Editing a nanobody against a bacterial GIY-YIG nuclease family protein

The binder covers a surface made mostly of loops, with a few strand residues and one spot on a helix. The target is a bacterial GIY-YIG nuclease family protein, possibly just one domain of it. All structures here are computed, and every outcome is a prediction from the modelled interface rather than a measurement.

Target sequence: MNIIFDEHEFSLPTRIAEWEPPKKPGLYVILKADLSSSPIPLKPIYFGQTRNFAERGFLKSHENYKYWVKEAGSEDSIFIAIYIMLGSIEEERKTMEDDLIAKYRPVCN

Starting nanobody: QVQLVESGGGLVQAGGSLRLSCAASGSTGTPIIMGWYRQAPGKQRELVAAISSDGSIRYADSVKGRFTLSRDNAKNTVYLQMNSLKPEDTAVYYCNVVDYMPYWGQGTQVTVSS

The predicted pose of the binder on its target:
Amino acid sequence: MNIIFDEHEFSLPTRIAEWEPPKKPGLYVILKADLSSSPIPLKPIYFGQTRNFAERGFLKSHENYKYWVKEAGSEDSIFIAIYIMLGSIEEERKTMEDDLIAKYRPVCN
Amino acid sequence: QVQLVESGGGLVQAGGSLRLSCAASGSTGTPIIMGWYRQAPGKQRELVAAISSDGSIRYADSVKGRFTLSRDNAKNTVYLQMNSLKPEDTAVYYCNVVDYMPYWGQGTQVTVSS
């Protein structure tokens, strides 16, 4: 089941430790398990954007990685979903990222 | 890779009981979450009951005191005991297992007649 944020269809959430990044630009959401969340027991904790999901410094090298781990409780409890934006420029991605952050107020942003 | 088989649904009169069962196969460890959601026609899927790997359990307010969730880790199976059933409990009940990703069962119909 894909996950929807602000009417945008993100990919199926997968555990970040086993996720394979595509060489594509877009938005991403970091999620943690949350029993109160619906319709999926995953809650967004961070929104970001990138020109290339496969860029070095993304997963474990990300500056916020340790905060995601702390919030989720373990590395194995962190999930990612993505929204690919082929042909996008940084301004477009940042605008959508800002809108998502404002709407969902994730704890790690 | 993970497959879920729900069983135990059916038709029951109000005040009756049903026990739902969900067996997971292909899991590579203890899932982060196992539980049940339900969806009535025209409504969004909603939490019924879920248990996390640390043993914490959450119930929807509408089922507290009537439904009991339990887990058998040796069988990778979660059970939902539904007592004092009401017509508003009528829905398709979906098993949910969050492991590598969220997995969903095919759904089992529960119909509570008045």

Numbering runs sequentially along each chain, not by an antibody scheme. Target residues are called so, and all others belong to the binder. Each round edits the template, meaning the best design so far.

1. Problem: In CDR3, V98 rests against target P41 and F79, while D99 forms a salt bridge and a backbone hydrogen bond with target R15. Determine whether V98L/D99E is predicted to retain, exceed or fall short of the starting design's binding. Solution: It exceeds it by a wide margin and becomes the template. L98 keeps both contacts and adds target A33 and L42, whereas E99 only grazes target R15 and F79. The longer leucine probably fills a hydrophobic patch better, though the two edits are not tested apart.

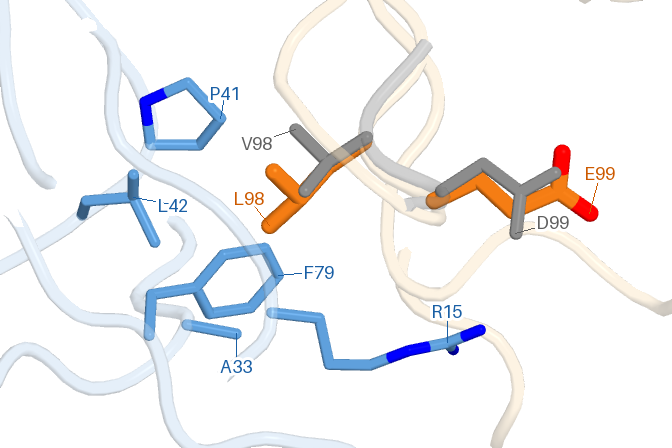
V98L/D99E near target R15, A33, P41, L42 and F79, with old side chains gray, new ones orange and target residues blue. In every panel, a dashed line is a polar contact in that particular model; only those that persist from model to model count as bonds in the text.

2. Problem: R58 in CDR2 lies against target L35, and E99 skims target R15 and F79. Does R58I/E99D reduce predicted binding? Solution: Yes, sharply, so the template stays. I58 touches target L35 and S36, and D99 recovers the salt bridge and hydrogen bond to target R15. These gains do not explain the loss, but they show that a salt bridge alone does not guarantee a better design.

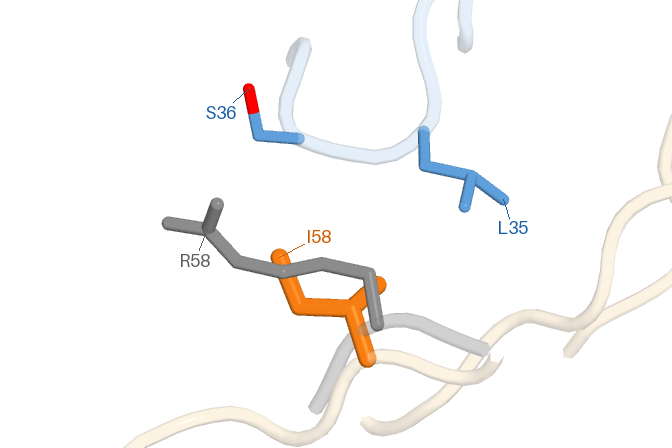
R58I beside target L35 and S36.

3. Problem: I33 in CDR1 nestles against target A33, D34, L35 and P41, and I57 in CDR2 just brushes target L35. Does I33L/I57V weaken or strengthen the modelled grip? Solution: It weakens it greatly and is dropped. The variant has no dependable placement on the target, so new contacts cannot be read. I33 has more to lose, which suggests that its exact shape matters, since leucine has the same size but branches differently.

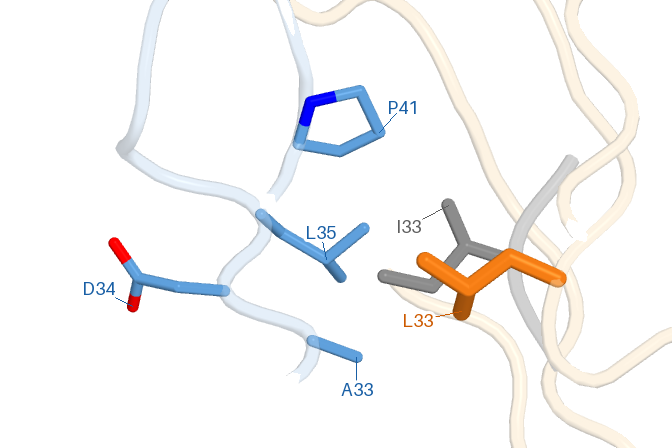
I33L among target A33, D34, L35 and P41.

4. Problem: Besides I33 in that same niche, A50 in CDR2 grazes target L35 and N96 in CDR3 meets target P41. Would I33H/A50F/N96V hurt how the binder sticks? Solution: Yes, it is predicted to hurt badly, and the template stands. Again no reliable bound arrangement emerges. A polar ring at 33 may suit its largely nonpolar neighbours poorly, and phenylalanine may crowd position 50.

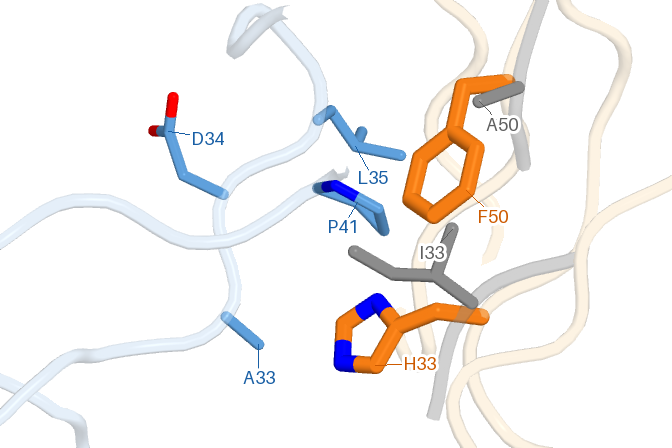
I33H/A50F, with the variant laid onto the earlier design's pose, near target A33, D34, L35 and P41.

5. Problem: I51 and S56 in CDR2 make only glancing contact with target L35, and N96 sits against target P41. Determine how I51E/S56F/N96Y compares with the template in predicted binding. Solution: It falls far short and is discarded. F56 meets target L35 and Y96 stays on target P41, but E51 has no consistent partner. Framework Y37 loses its hydrogen bond to the backbone of target S37 and its contact with target S38, and I33 leaves target D34. The added bulk may unseat this target loop, and a charge at the usually inward-facing position 51 may disturb CDR2.

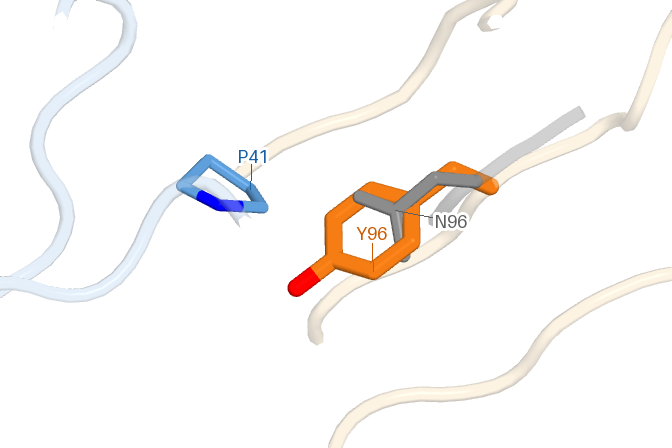
N96Y beside target P41.

6. Problem: A50 and I57 both lie at the fringe of target L35. Does A50M/I57L reduce predicted binding? Solution: Yes, it does, and neither edit is kept. M50 reaches target P41, while L57 makes no lasting contact. The new contact does not account for the decline, though position 50 may have little room for a long side chain.

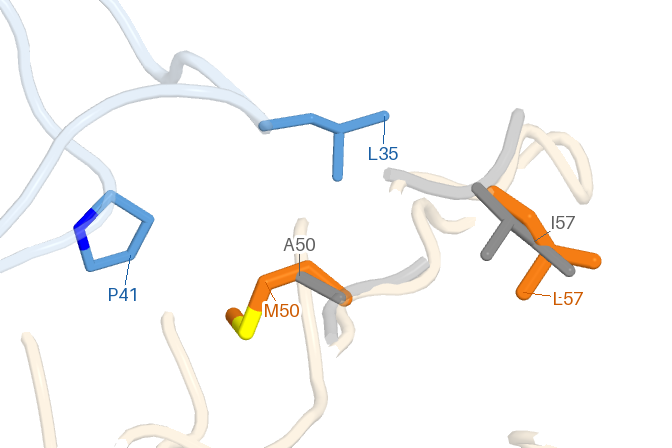
A50M/I57L near target L35 and P41.

7. Problem: R58 leans on target L35. Y100 in CDR3 touches target E18 and shares a backbone-to-backbone hydrogen bond with target R15. Is R58K/Y100L expected to weaken or strengthen the grip? Solution: It weakens it severely, leaving the template unchanged. K58 keeps target L35 and hydrogen-bonds to the backbone of target S36, but L100 loses steady contact. I32 moves from target F79 to target S77, and Y37 loses its bond to target S37. The binder seems to shift, giving up established contacts for less useful ones.

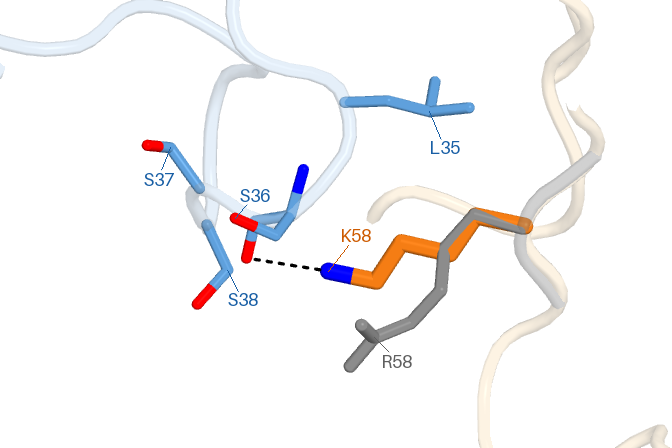
R58K, with the old binder laid onto the new pose, near target L35, S36, S37 and S38.

8. Problem: A50 and S56 skim target L35, and R58 presses against it. Would A50G/S56D/R58H hurt predicted binding? Solution: No, it should help, and this variant becomes the template. H58 lies against both target L35 and S36, while G50 and D56 remain marginal and P102 loosens from target P13. A compact ring may fit this loop better than a flexible arginine, and glycine may free some space, but no single edit can be credited.

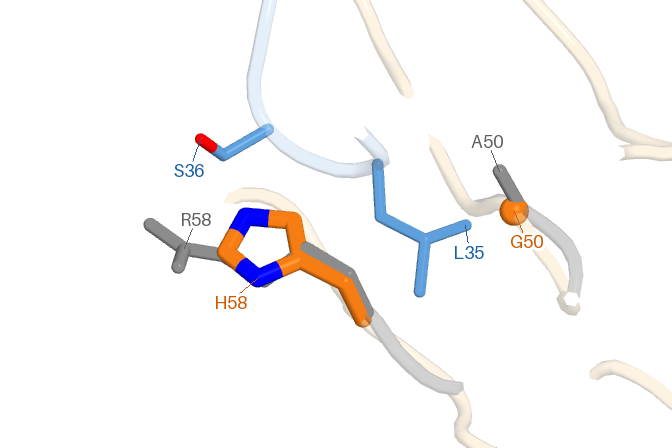
R58H/A50G near target L35 and S36.

9. Problem: S52 in CDR2 touches target L35, and H58 covers target L35 and S36. Y100 contacts target R15 and E18 and keeps its backbone bond. Determine whether S52T/H58V/Y100F is predicted to retain, exceed or fall short of the template's binding. Solution: It falls well short, by a large margin, and is dropped. T52 and V58 touch target L35, but both position 58 and framework L47 lose target S36. F100 keeps the backbone bond and lies against target T14 and E18. I33 also loses target D34 and Y37 loses target I40, so a poorer fit along that loop is a plausible cause.

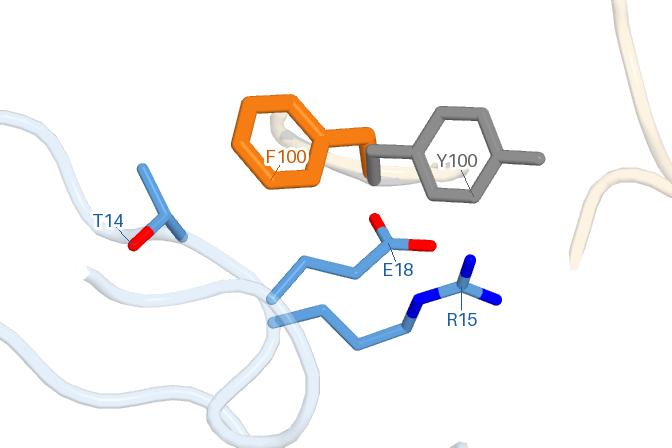
Y100F beside target T14, R15 and E18.

10. Problem: I33 contacts target A33, D34, L35 and P41, while I51 hardly reaches target L35. Does I33V/I51K reduce modelled binding? Solution: Yes, heavily, so the template stays. V33 holds only target L35 and P41, and K51 remains peripheral. CDR3 gains contacts with target T14 and R15, while framework R45 leaves target M1 and Y100 packs less against target R15. Valine, one carbon shorter, probably underfills the niche, though the charge at 51 may also cost something.

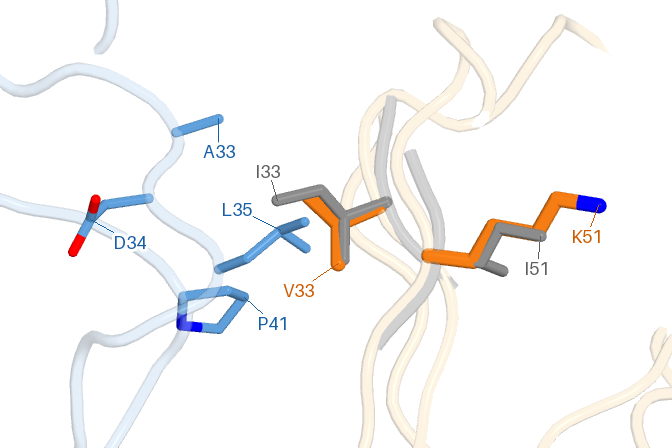
I33V/I51K near target A33, D34, L35 and P41.

11. Problem: I32 in CDR1 rests on target F79, and Y100 lies along target R15 and E18. Does I32G/Y100L weaken or strengthen the predicted grip? Solution: It weakens it greatly and is set aside. G32 has no stable contact, and I33 loses target D34. This time L100 keeps the backbone bond to target R15 and touches target T14 and E18. Removing the hydrophobic cover from target F79 is a likely cost, although the lost tyrosine may contribute.

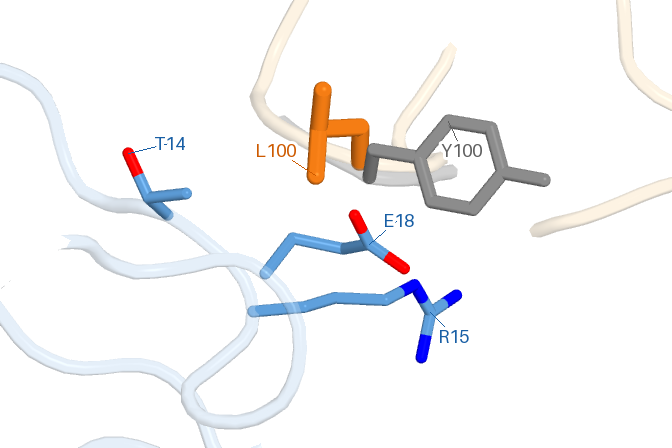
Y100L beside target T14, R15 and E18.

12. Problem: S52 meets target L35, H58 spans target L35 and S36, and Y100 engages target R15 and E18. Would S52R/H58Y/Y100M hurt how the binder sticks? Solution: No, the prediction shows no real effect, and the template is retained. R52 and Y58 preserve their predecessors' contacts, and D56 settles against target L35. M100 keeps target E18 and the backbone bond to target R15. Tyrosine may stand in for histidine as a flat ring, and a bond between backbones need not depend on one particular side chain.

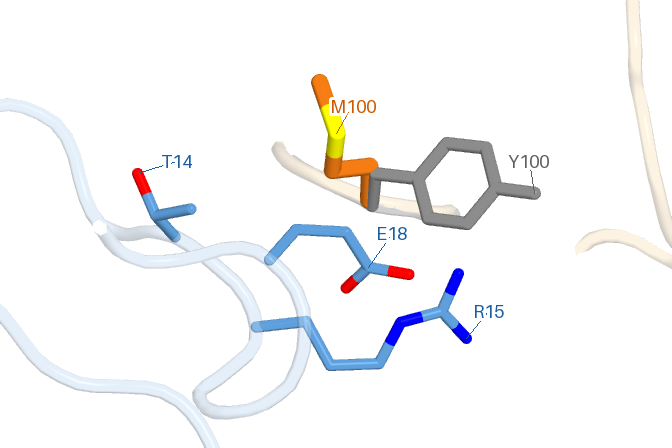
Y100M beside target T14, R15 and E18.

13. Problem: H58 covers target L35 and S36. In CDR3, M101 touches target L12, and P102 brushes target L12 and P13. Determine how H58N/M101L/P102A compares with the template in predicted binding. Solution: It falls short and is not adopted. N58 touches target L35 and hydrogen-bonds to its backbone but loses target S36. L101 keeps target L12, and A102 makes no regular contact. The new bond may not repay the lost ring, and removing proline may loosen CDR3.

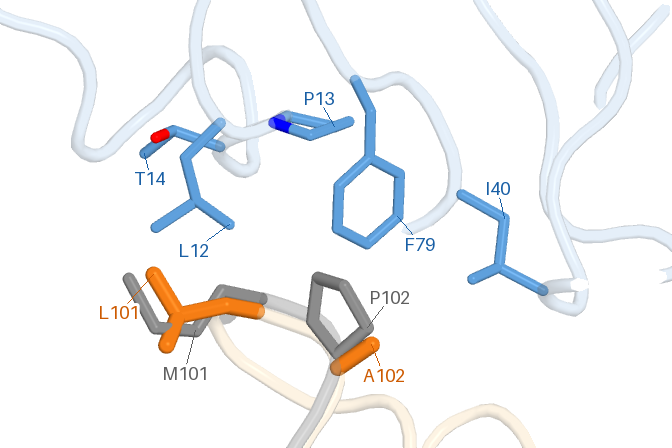
M101L/P102A near target L12, P13, T14, I40 and F79.

14. Problem: H58 still lies on target L35 and S36, and P102 just reaches target L12 and P13. Does H58S/P102W reduce predicted binding? Solution: Yes, drastically, and the template stands. The model finds no convincing way to seat this variant. Serine may leave the target loop uncovered, and tryptophan may be too large at 102.

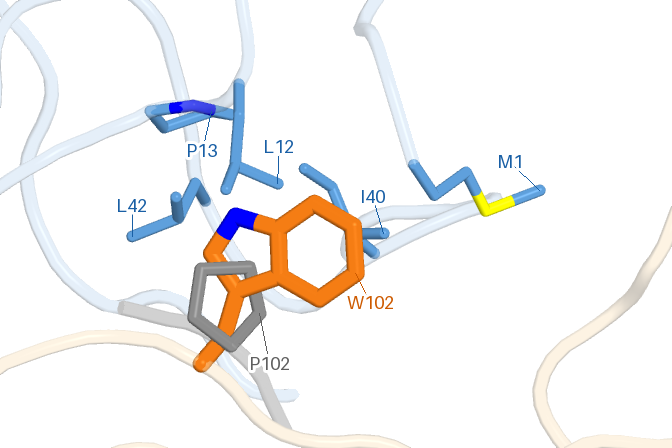
P102W near target M1, L12, P13, I40 and L42.

15. Problem: S52 touches target L35, E99 grazes target R15 and F79, and Y100 lies against target R15 and E18. Is S52L/E99W/Y100W expected to weaken or strengthen the grip? Solution: It weakens it greatly and is discarded. L52 keeps target L35, both tryptophans make backbone hydrogen bonds with target R15, and W100 touches target T14 and E18. However, I33, Y37 and R45 lose target D34, I40 and M1, respectively. Two large neighbouring rings may nudge the binder out of its seat.

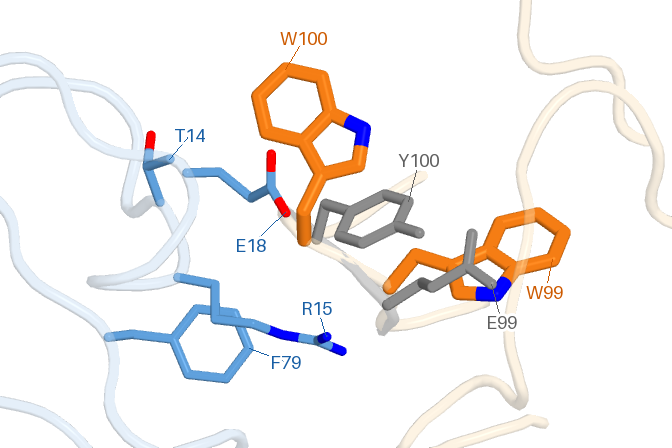
Y100W/E99W near target T14, R15, E18 and F79.

16. Problem: I32 rests on target F79, and L98 sits among target A33, P41, L42 and F79. Would I32W/L98Q hurt how the binder sticks? Solution: Yes, it is predicted to hurt badly, so the template stays. No trustworthy complex results. Glutamine probably puts a polar amide where it lacks hydrogen-bond partners, and tryptophan may crowd the same patch.

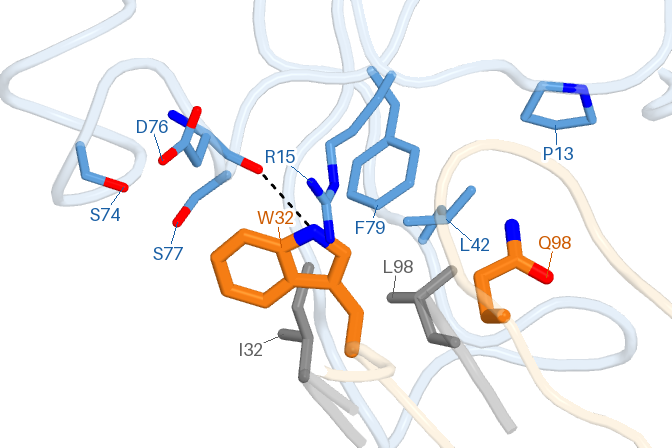
I32W/L98Q near target P13, R15, L42, S74, D76, S77 and F79.

17. Problem: D56 skims target L35, and L98 occupies the patch of target A33, P41, L42 and F79. Determine whether D56Y/L98W is predicted to retain, exceed or fall short of the template's binding. Solution: It falls far short and is dropped. Its position on the target is too uncertain to assign contacts. Tryptophan may overfill a space that suits leucine, though Y56 could share the blame.

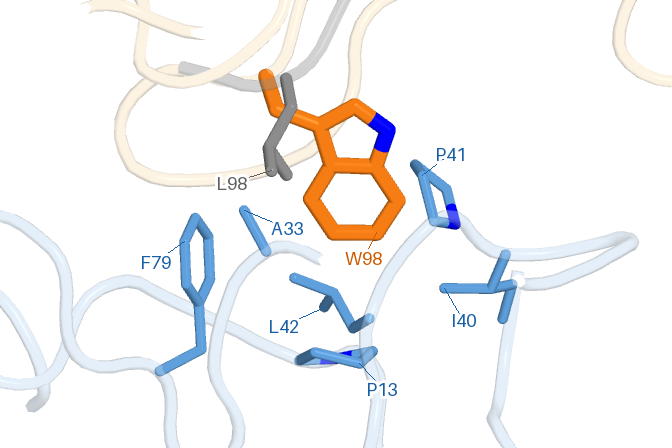
L98W near target P13, A33, I40, P41, L42 and F79.

18. Problem: N96 meets target P41, E99 grazes target R15 and F79, and P102 brushes target L12 and P13. Does N96L/E99D/P102V reduce predicted binding? Solution: Yes, it does, and the template is unchanged. L96 keeps target P41, D99 forms the salt bridge with target R15, and V102 lightly touches target P13, I40 and L42. I33 loses target A33 and D34, and that packing may be worth more than the charge pair.

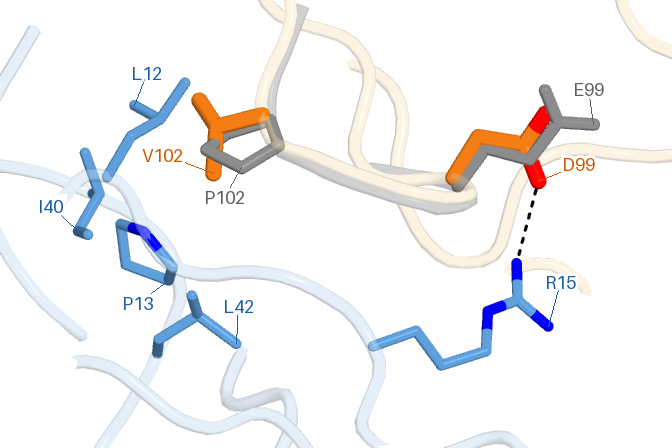
P102V/E99D near target L12, P13, R15, I40 and L42.

The best design comes from round 8 and carries A50G/S56D/R58H/V98L/D99E. It is predicted to bind far better than the starting nanobody, with a confidently modelled interface.

Final nanobody: QVQLVESGGGLVQAGGSLRLSCAASGSTGTPIIMGWYRQAPGKQRELVAGISSDGDIHYADSVKGRFTLSRDNAKNTVYLQMNSLKPEDTAVYYCNVLEYMPYWGQGTQVTVSS

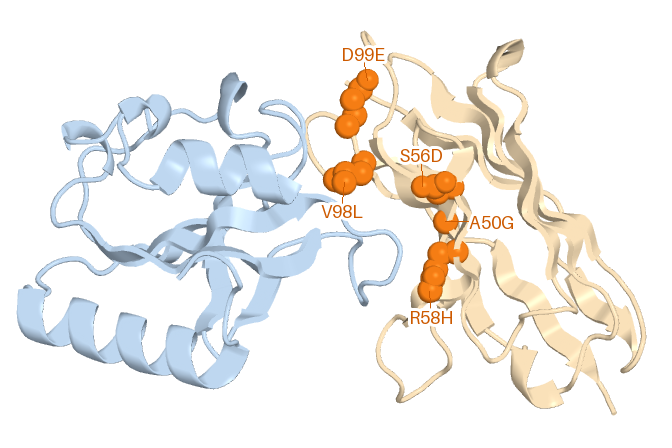
The whole final complex, with the target pale blue, the binder pale orange and side chains that differ from the start as orange spheres.

What does this target want from a binder? Every round combines edits, so preferences at single positions are inferences. The predictions favor medium-sized aliphatic side chains at the centre: leucine at 98 against target A33, P41, L42 and F79, isoleucine at 33 against target A33, D34, L35 and P41, and isoleucine at 32 on target F79.

Along the target loop from L35 to P41, they favor a flat ring at 58, histidine or perhaps tyrosine, a small residue at 50 and asparagine at 96. Framework Y37, L47 and W104 help hold this loop, with Y37 hydrogen-bonded to the backbone of target S37. In CDR3, M101 covers target L12, and position 100 pairs its backbone with target R15, carrying tyrosine or possibly methionine.

The predictions discourage reshaping 32 or 33, polar or bulky replacements at 98, charges at 51, replacing P102 and adding tryptophans to CDR3. They also give no support to pursuing the salt bridge with target R15 at the expense of close nonpolar packing.